# Nanobody design against a Hyphomicrobiales phosphohistidine phosphatase

The target, phosphohistidine phosphatase from Hyphomicrobiales: MRRLLLLRHAKTEPAAPTLEDRTRALIERGRKDAGKIGAYMETHALVPDRVVLSPAKRVQETWKYMASAFKRAPGATTSEQIYAATPHDVLAVILGTPAPAHSLLIVGHNPSLHEVALMLVASGDIDAREMLREKLPTAGLVIIDFAFDDWSKVHPQCGRLERFITPKTLEVGTR

The starting nanobody, numbered sequentially along the chain: EVQLVESGGGLVQAGGSLRLSCVASGITIENAALAWYRQPPGNERDWVATILGDLLWYADSVKGRFTVSRDNAKNTLYLQMNSLEPEDTATYYCWDVLRDIWGQGTLVTVSS

Modelled complex:
Amino acid sequence: MRRLLLLRHAKTEPAAPTLEDRTRALIERGRKDAGKIGAYMETHALVPDRVVLSPAKRVQETWKYMASAFKRAPGATTSEQIYAATPHDVLAVILGTPAPAHSLLIVGHNPSLHEVALMLVASGDIDAREMLREKLPTAGLVIIDFAFDDWSKVHPQCGRLERFITPKTLEVGTR
Amino acid sequence: EVQLVESGGGLVQAGGSLRLSCVASGITIENAALAWYRQPPGNERDWVATILGDLLWYADSVKGRFTVSRDNAKNTLYLQMNSLEPEDTATYYCWDVLRDIWGQGTLVTVSS
């Protein structure tokens, strides 16, 4: 079994003509959401073996706040390939993942992350799959399980949506 | 409106070949994620092959016998099927993965 975790970066300041896109930072809500997703992952044994990040500040900050919730945070690799990526670019990162990594987290951007999630998922809870088809929000976490032991075997429609977690779904479940 | 129209199915003897076509309209197939599926009589649809850019994937049951290609000028996806076996008998569908759009299907019958 191999586990793919796809995370869209958390909420940022709006785009502005005077801001370079790469430097856009998280806002307070985005930092809190990243922390909530990180805490969820720690308590549910979802800390990944391997992490690949976009170079964008919003992704680097999402990882920073998320990883602060981990007892033992894995190292992360930054890949330019994930910034302004096509679905093909994201899939290439997945396919090239070393076999010893049983789980892979990619933190990146829409539309490519959302499109890859939709391409890979063929089964799973109907309601979760419909939510995912509608939207992958900021700090949305998609978990896809594959029934093989080699990342090079990943192809469209080979994955099961194991769960789909968003800041909103965590708020409903928190008491 | 996006439409996918399959053609090229028919009756063929075991060991024979067919080429299926899927003509797309309303999209440009060059960068689309497109797949072939087949539904044997009385069974569920099975994945056959997928293309995205220069990435190609095949089901184990068809590797080495089937080849996917496209002609961007004709906006057409192809499935070349060689060394056909009776187990390949099915209705073949093309599918736009992201848009969730299916063609009507084309029937392939492989006689022993």

All structures and binding outcomes here were predicted by computation, not measured.

## CDR2 and neighboring CDR1

The first step was Leu55Phe, in the binder's CDR2, where leucine touched only the target's His88. Given this replacement, the model expected improved binding. Phenylalanine kept that contact and reached Leu91, Ala92 and Leu95 on the same target helix, probably covering more of its nonpolar face. It became the incumbent.

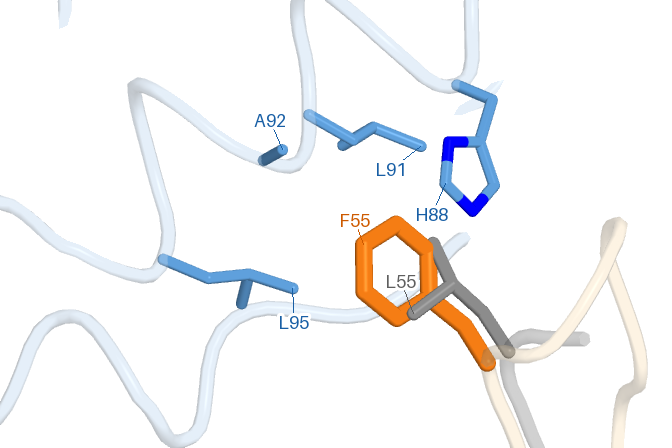
Leu55Phe beside target His88, Leu91, Ala92 and Leu95, with the old side chain gray, the new one orange and target residues blue. The close-ups each come from a single predicted structure, whose polar contacts are dashed; the text counts only contacts that most of the models share.

Ala33Val changed a CDR1 residue that rested against the target's Met119. Predicted binding moved neither up nor down appreciably. Valine touched the same methionine, so the added bulk apparently bought little, although binder Trp57 picked up target Leu91. Alanine stayed.

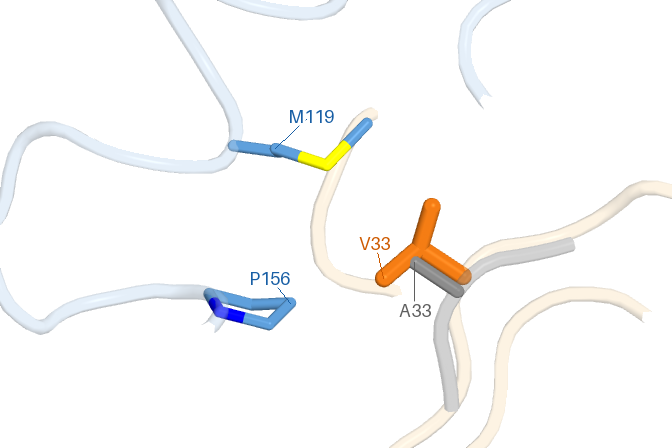
Ala33Val with target Met119 and Pro156.

Asp54Asn replaced a CDR2 aspartate that hydrogen-bonded to the target's His88. Computed binding came out weaker. Asparagine still made the bond, so the difference may have lain in losing the negative charge beside the histidine. Aspartate was kept.

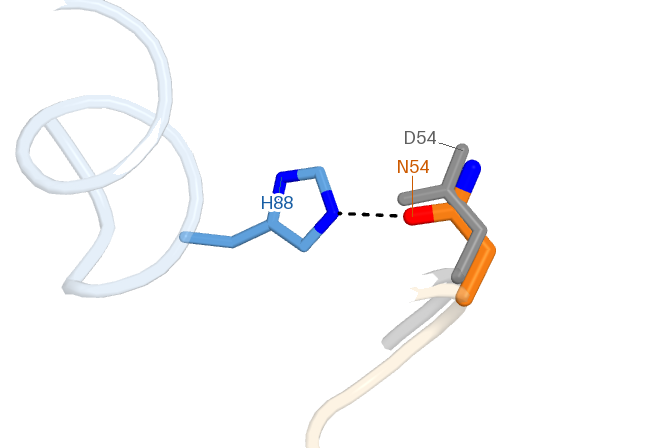
Asp54Asn with target His88.

Leu52Asn/Phe55Leu altered the CDR2 leucine touching target Met119 and the phenylalanine covering the His88 helix. Introduced together, they severely impaired predicted binding and were dropped. The model could not place the binder reliably. Since the starting design had docked with Leu55, the polar asparagine beside a greasy methionine was the likelier cause of the lost pose.

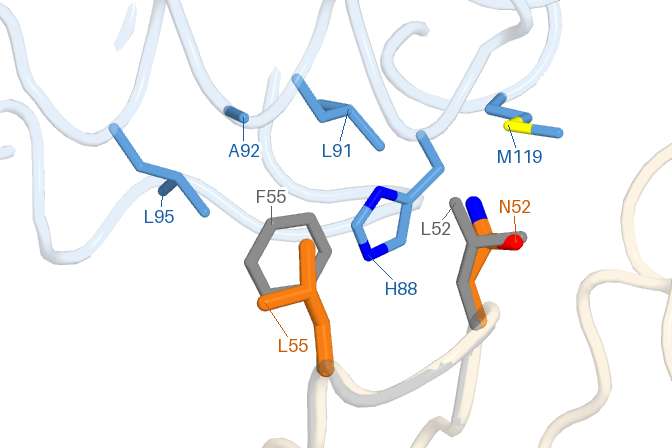
Leu52Asn/Phe55Leu laid onto the earlier design's pose, with target His88, Leu91, Ala92, Leu95 and Met119.

Asp54Glu lengthened the side chain bonded to target His88 while keeping its charge. As a result, predicted affinity decreased. The hydrogen bond survived and binder Trp57 gained target Leu91, so the contacts did not explain the drop. Taken with the asparagine result, it suggested that both charge and short reach mattered, and Asp54 remained.

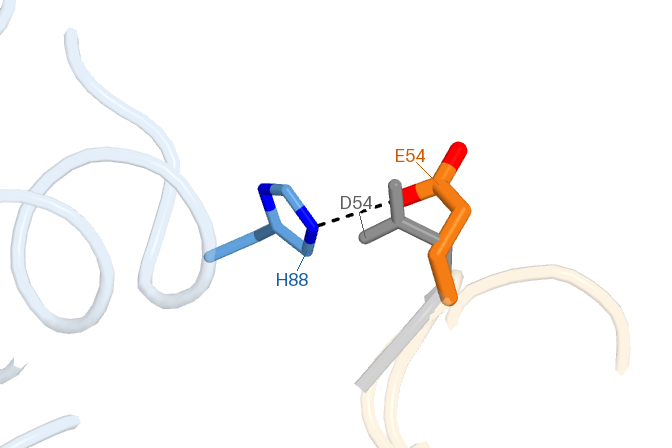
Asp54Glu with target His88.

Trp57Phe replaced a CDR2 tryptophan that lay against the target's His155 and Pro156 and hydrogen-bonded to the Val154 backbone. The model flagged it as probably looser than the incumbent. Phenylalanine touched Leu91, His155 and Pro156, but it had no ring NH to donate to the target backbone, a likely reason for the decline. Tryptophan stayed.

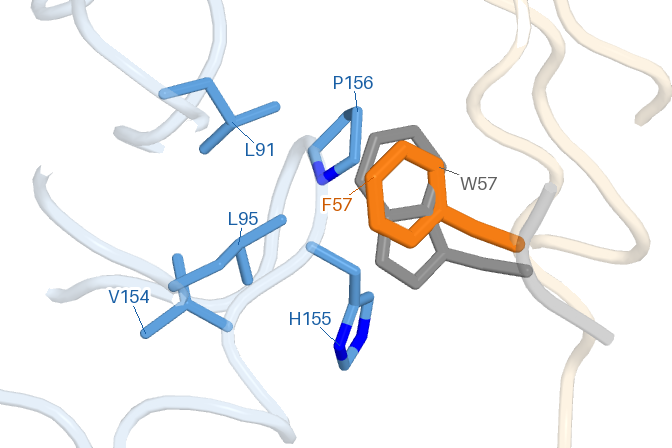
Trp57Phe with target Leu91, Leu95, Val154, His155 and Pro156.

Phe55Val/Trp57Leu exchanged the binder's rings on the His88 helix and the Val154–Pro156 loop for smaller aliphatic groups. Given this pair, the model expected greatly diminished binding, and the incumbent stood. No dependable docking emerged. Hydrophobicity without the rings' breadth was apparently insufficient, though neither replacement could be blamed individually.

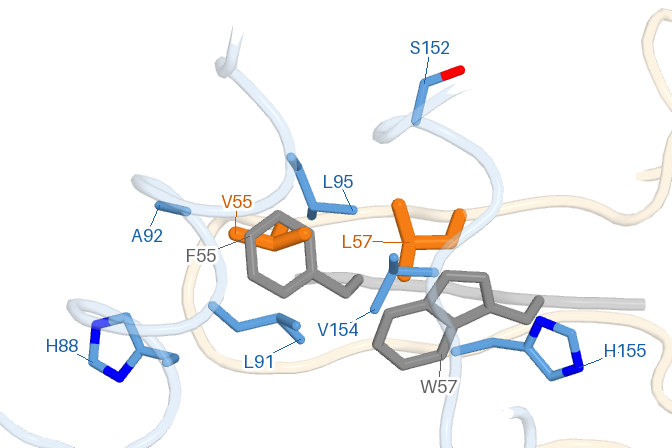
Phe55Val/Trp57Leu with target His88, Leu91, Ala92, Leu95, Ser152, Val154 and His155.

## CDR2 and CDR3 around the target's Met119

Leu52Tyr changed a binder leucine whose only partner was the target's Met119. The predicted direction of binding was upward. Tyrosine retained Met119, added Pro87, His88 and Leu91, and hydrogen-bonded to the His88 backbone. Its ring seemed to bridge two helical stretches of the target, with the hydroxyl as an anchor. This variant became the incumbent.

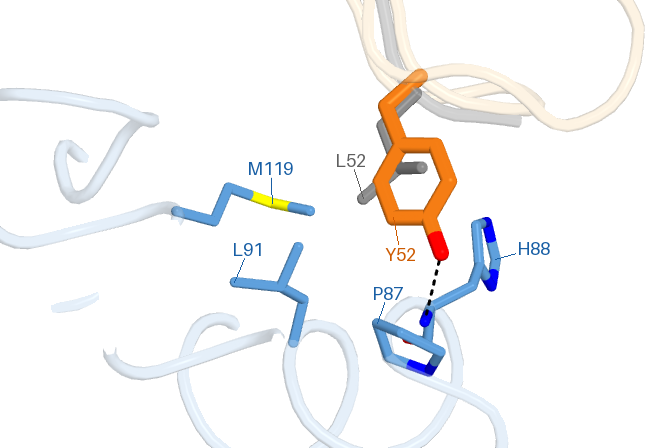
Leu52Tyr with target Pro87, His88, Leu91 and Met119.

Tyr52Phe/Leu98Phe removed the hydroxyl bonded to the target's His88 backbone and enlarged a CDR3 leucine touching target Glu115, Leu118 and Met119. The computation gave weaker binding, so neither was kept. Phe52 preserved the ring contacts without the hydrogen bond, Phe98 traded Leu118 for Pro87, and binder Trp57 gained Leu91. The missing bond was a plausible cause, but the pairing left that unproven.

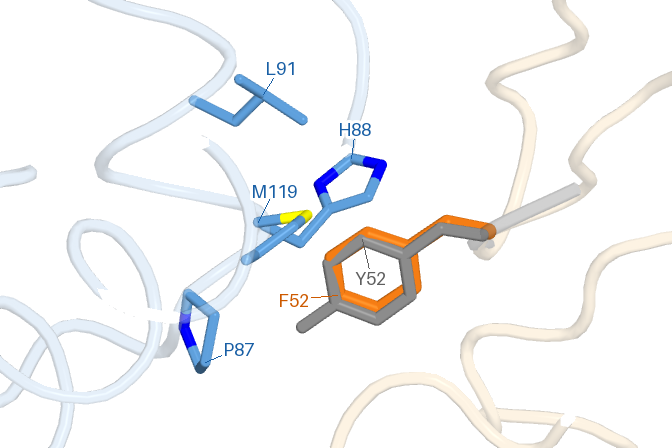
The Tyr52Phe replacement with target Pro87, His88, Leu91 and Met119.

Phe55Tyr added a hydroxyl to the binder ring lying across target His88, Leu91, Ala92 and Leu95. In this binder, it impaired predicted binding. Tyrosine formed hydrogen bonds to the His88 and Ala92 backbone but no longer packed against Ala92. Those bonds may not have repaid the cost of stripping water from a hydroxyl on a largely nonpolar patch. Phe55 stayed.

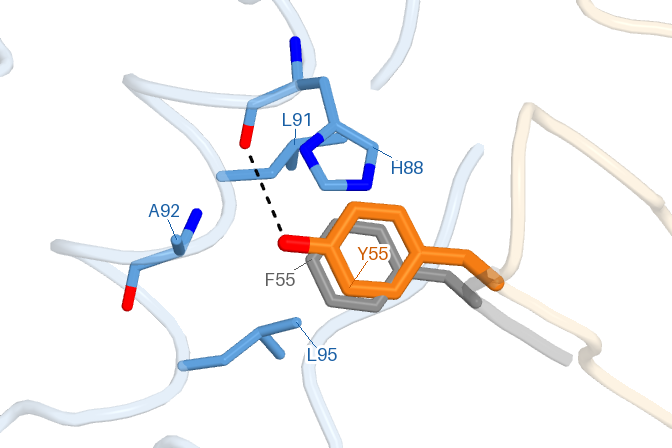
Phe55Tyr with target His88, Leu91, Ala92 and Leu95.

Leu98Trp put a much larger group where the binder's leucine met target Glu115, Leu118 and Met119. Predicted affinity held roughly level. Tryptophan kept Glu115 and Met119, gave up Leu118, reached Pro87 and hydrogen-bonded to the Glu115 backbone. Gains and losses apparently canceled, and the incumbent was unchanged.

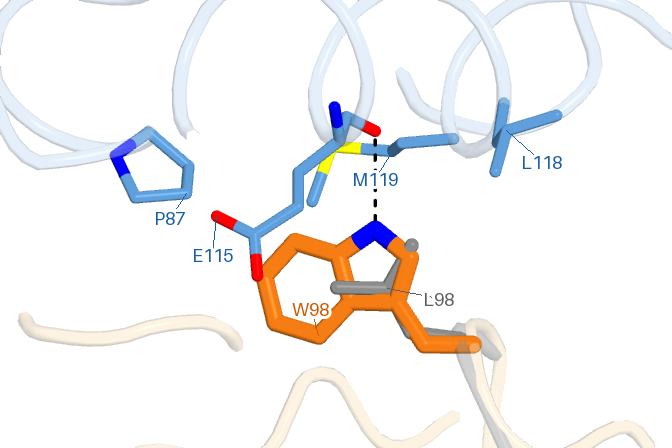
Leu98Trp with target Pro87, Glu115, Leu118 and Met119.

Val97Ile/Leu98Met changed adjacent CDR3 residues, the valine touching target Met119 and the leucine touching Glu115, Leu118 and Met119. The pair was flagged as probably tighter than the incumbent in the model, and took its place. Ile97 contacted target Pro156 and Gln157 instead of Met119, Met98 kept leucine's partners, and binder Trp57 gained Leu91. Longer reach at 97 or a more flexible fit at 98 could have helped, but neither was tested alone.

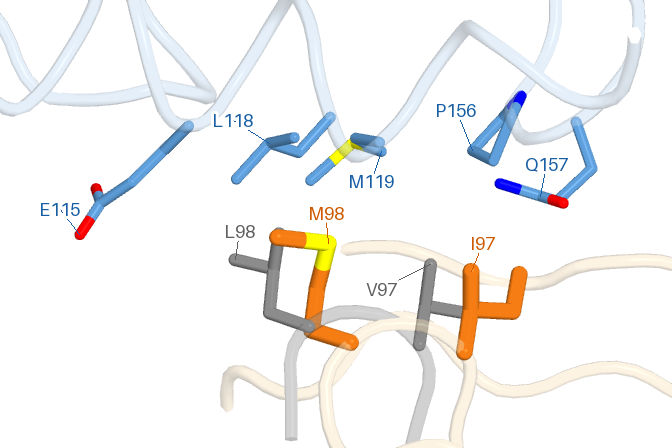
Val97Ile/Leu98Met with target Glu115, Leu118, Met119, Pro156 and Gln157.

Met98Asp put a short acidic group in place of the methionine nestled against target Glu115, Leu118 and Met119. Given this change, the model expected sharply diminished binding. Aspartate only grazed Met119. It offered little nonpolar surface and may also have been repelled by Glu115, so methionine was retained.

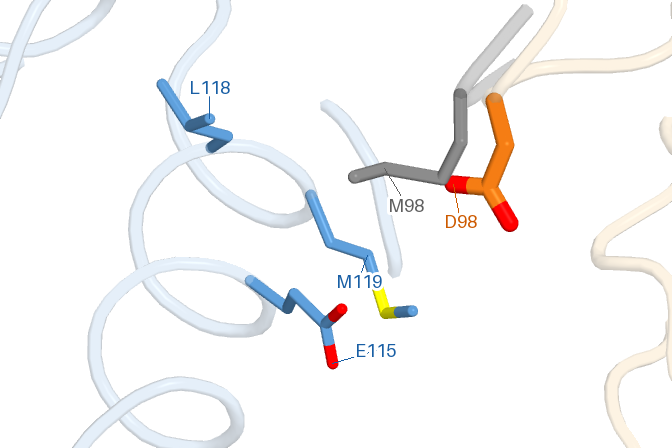
Met98Asp with target Glu115, Leu118 and Met119.

## The target's His88 helix and its surroundings

Tyr52Trp enlarged the binder ring that touched target Pro87, His88, Leu91 and Met119 and bonded to the His88 backbone. Predicted binding went steeply downward. Tryptophan touched the same residues and binder Ala33 gained Met119, but the backbone bond vanished, as did the bond from binder Asp54 to His88. The bulkier ring probably disturbed the local geometry, and it was discarded.

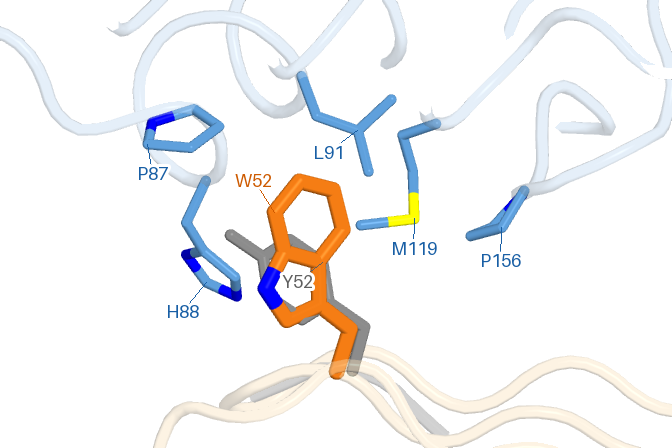
Tyr52Trp with target Pro87, His88, Leu91, Met119 and Pro156.

Tyr52Leu restored the starting residue in place of the tyrosine bridging the target's His88 helix and Met119. Computed binding was far weaker. Leucine reached only Met119, and although binder Ala33 also picked up that methionine, Trp57 lost target Leu91. This supported the view that the site needed tyrosine's reach and hydroxyl, and Tyr52 stayed.

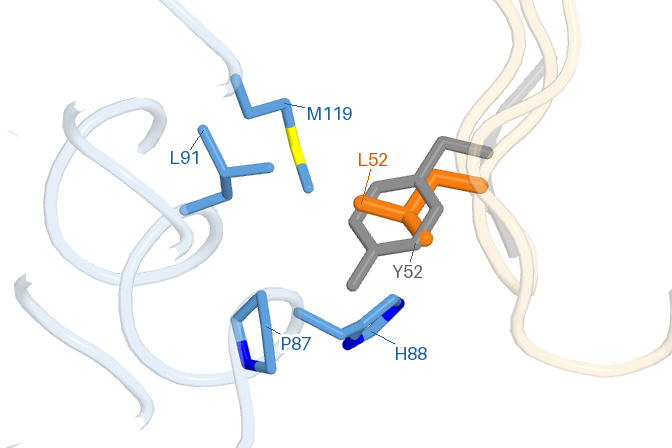
Tyr52Leu with target Pro87, His88, Leu91 and Met119.

Phe55Met/Trp57Tyr replaced the phenylalanine on the target's His88 helix and the tryptophan that touched Leu91, His155 and Pro156 and bonded to Val154. Together they badly impaired predicted binding and were not kept. Met55 reached only His88 and Leu91, Tyr57 only His155 and Pro156, and the unchanged Tyr52 lost His88 and Leu91, hydrogen bond included. The binder seemed to have shifted: its Ile97 backbone and Asp100 now met target Arg133, apparently without making up the loss.

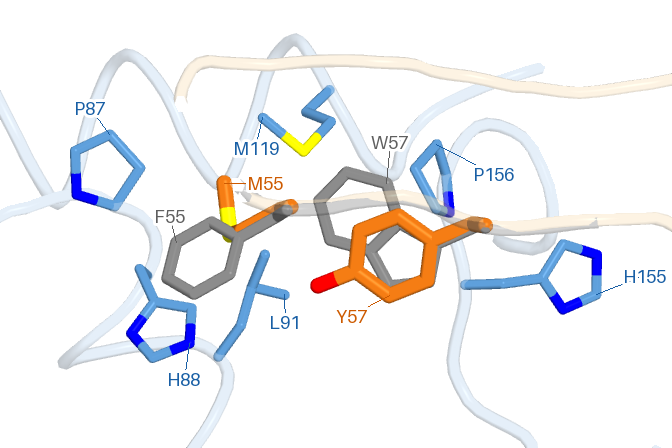
Phe55Met/Trp57Tyr, with the old binder laid onto the new pose, beside target Pro87, His88, Leu91, Met119, His155 and Pro156.

Phe55Ile substituted a branched aliphatic group for the ring covering target His88, Leu91, Ala92 and Leu95. Predicted affinity decreased as a result. Isoleucine kept only His88 and Leu95, while binder Trp57 lost Leu91 and Met98 lost Glu115. Like leucine, it probably could not cover the helix as a flat ring did, so Phe55 remained.

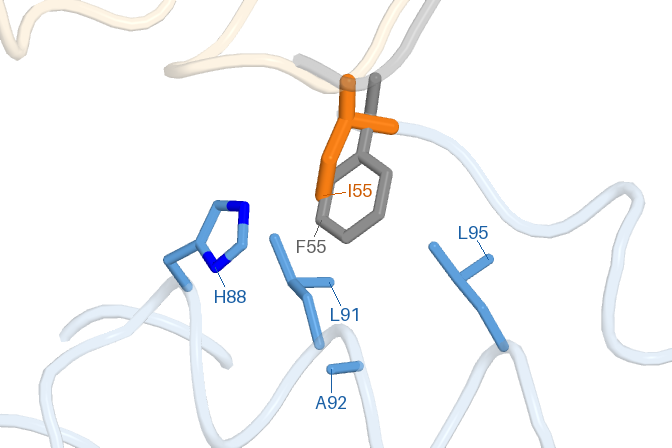
Phe55Ile with target His88, Leu91, Ala92 and Leu95.

Met98Lys placed a positive charge where the binder's methionine touched target Glu115, Leu118 and Met119. The model flagged it as probably much looser than the incumbent, and it was dropped. Lysine found no lasting partner, despite the nearby glutamate. With both charges faring poorly, this site appeared to want nonpolar packing more than a salt bridge.

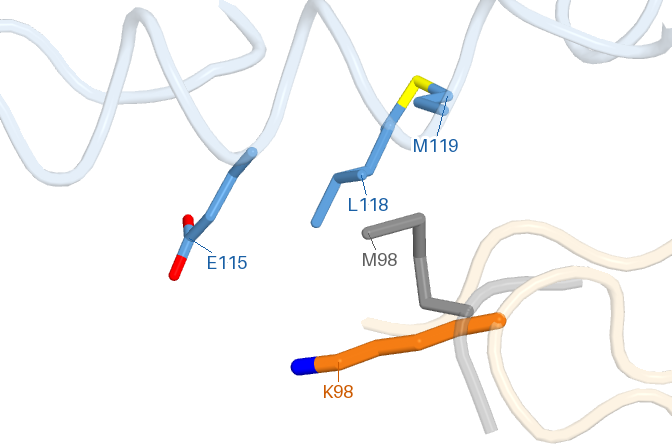
Met98Lys with target Glu115, Leu118 and Met119.

## The whole interface

The best design overall carried Leu52Tyr/Leu55Phe/Val97Ile/Leu98Met. It had a confidently modeled interface and was predicted to bind far better than the start.

Its sequence: EVQLVESGGGLVQAGGSLRLSCVASGITIENAALAWYRQPPGNERDWVATIYGDFLWYADSVKGRFTVSRDNAKNTLYLQMNSLEPEDTATYYCWDIMRDIWGQGTLVTVSS

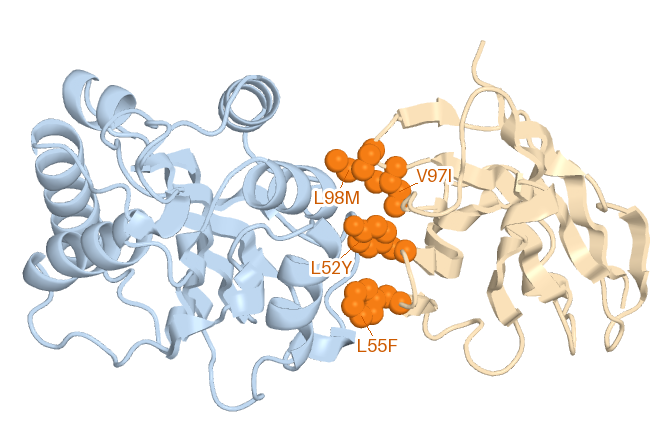
The whole final complex, target pale blue and binder pale orange, with side chains that differ from the start shown as orange spheres.

The predictions favored a binder centered on CDR2, with a different aromatic residue for each site. Tyr52 spanned the target's His88 helix and Met119 while bonding to the backbone, Phe55 covered His88 through Leu95, and Trp57 lay along the Val154–Pro156 loop with a backbone bond of its own. Beside target His88, binder position 54 did best as a short, charged aspartate.

In CDR3, the predictions favored nonpolar side chains, with Ile97 facing target Pro156 and Gln157 and Met98 facing Glu115, Leu118 and Met119. Binder Trp47, Thr50 and Trp95 also touched the target's His155–Gln157 stretch, but were never varied.

The changes to avoid, by these predictions, were either charge at binder position 98, aliphatic residues in place of the CDR2 rings, and swaps of one aromatic for another at 52, 55 or 57. Extra bulk at 33 or 98 brought no clear gain, and even added hydrogen bonds did not help where they came with lost nonpolar contact.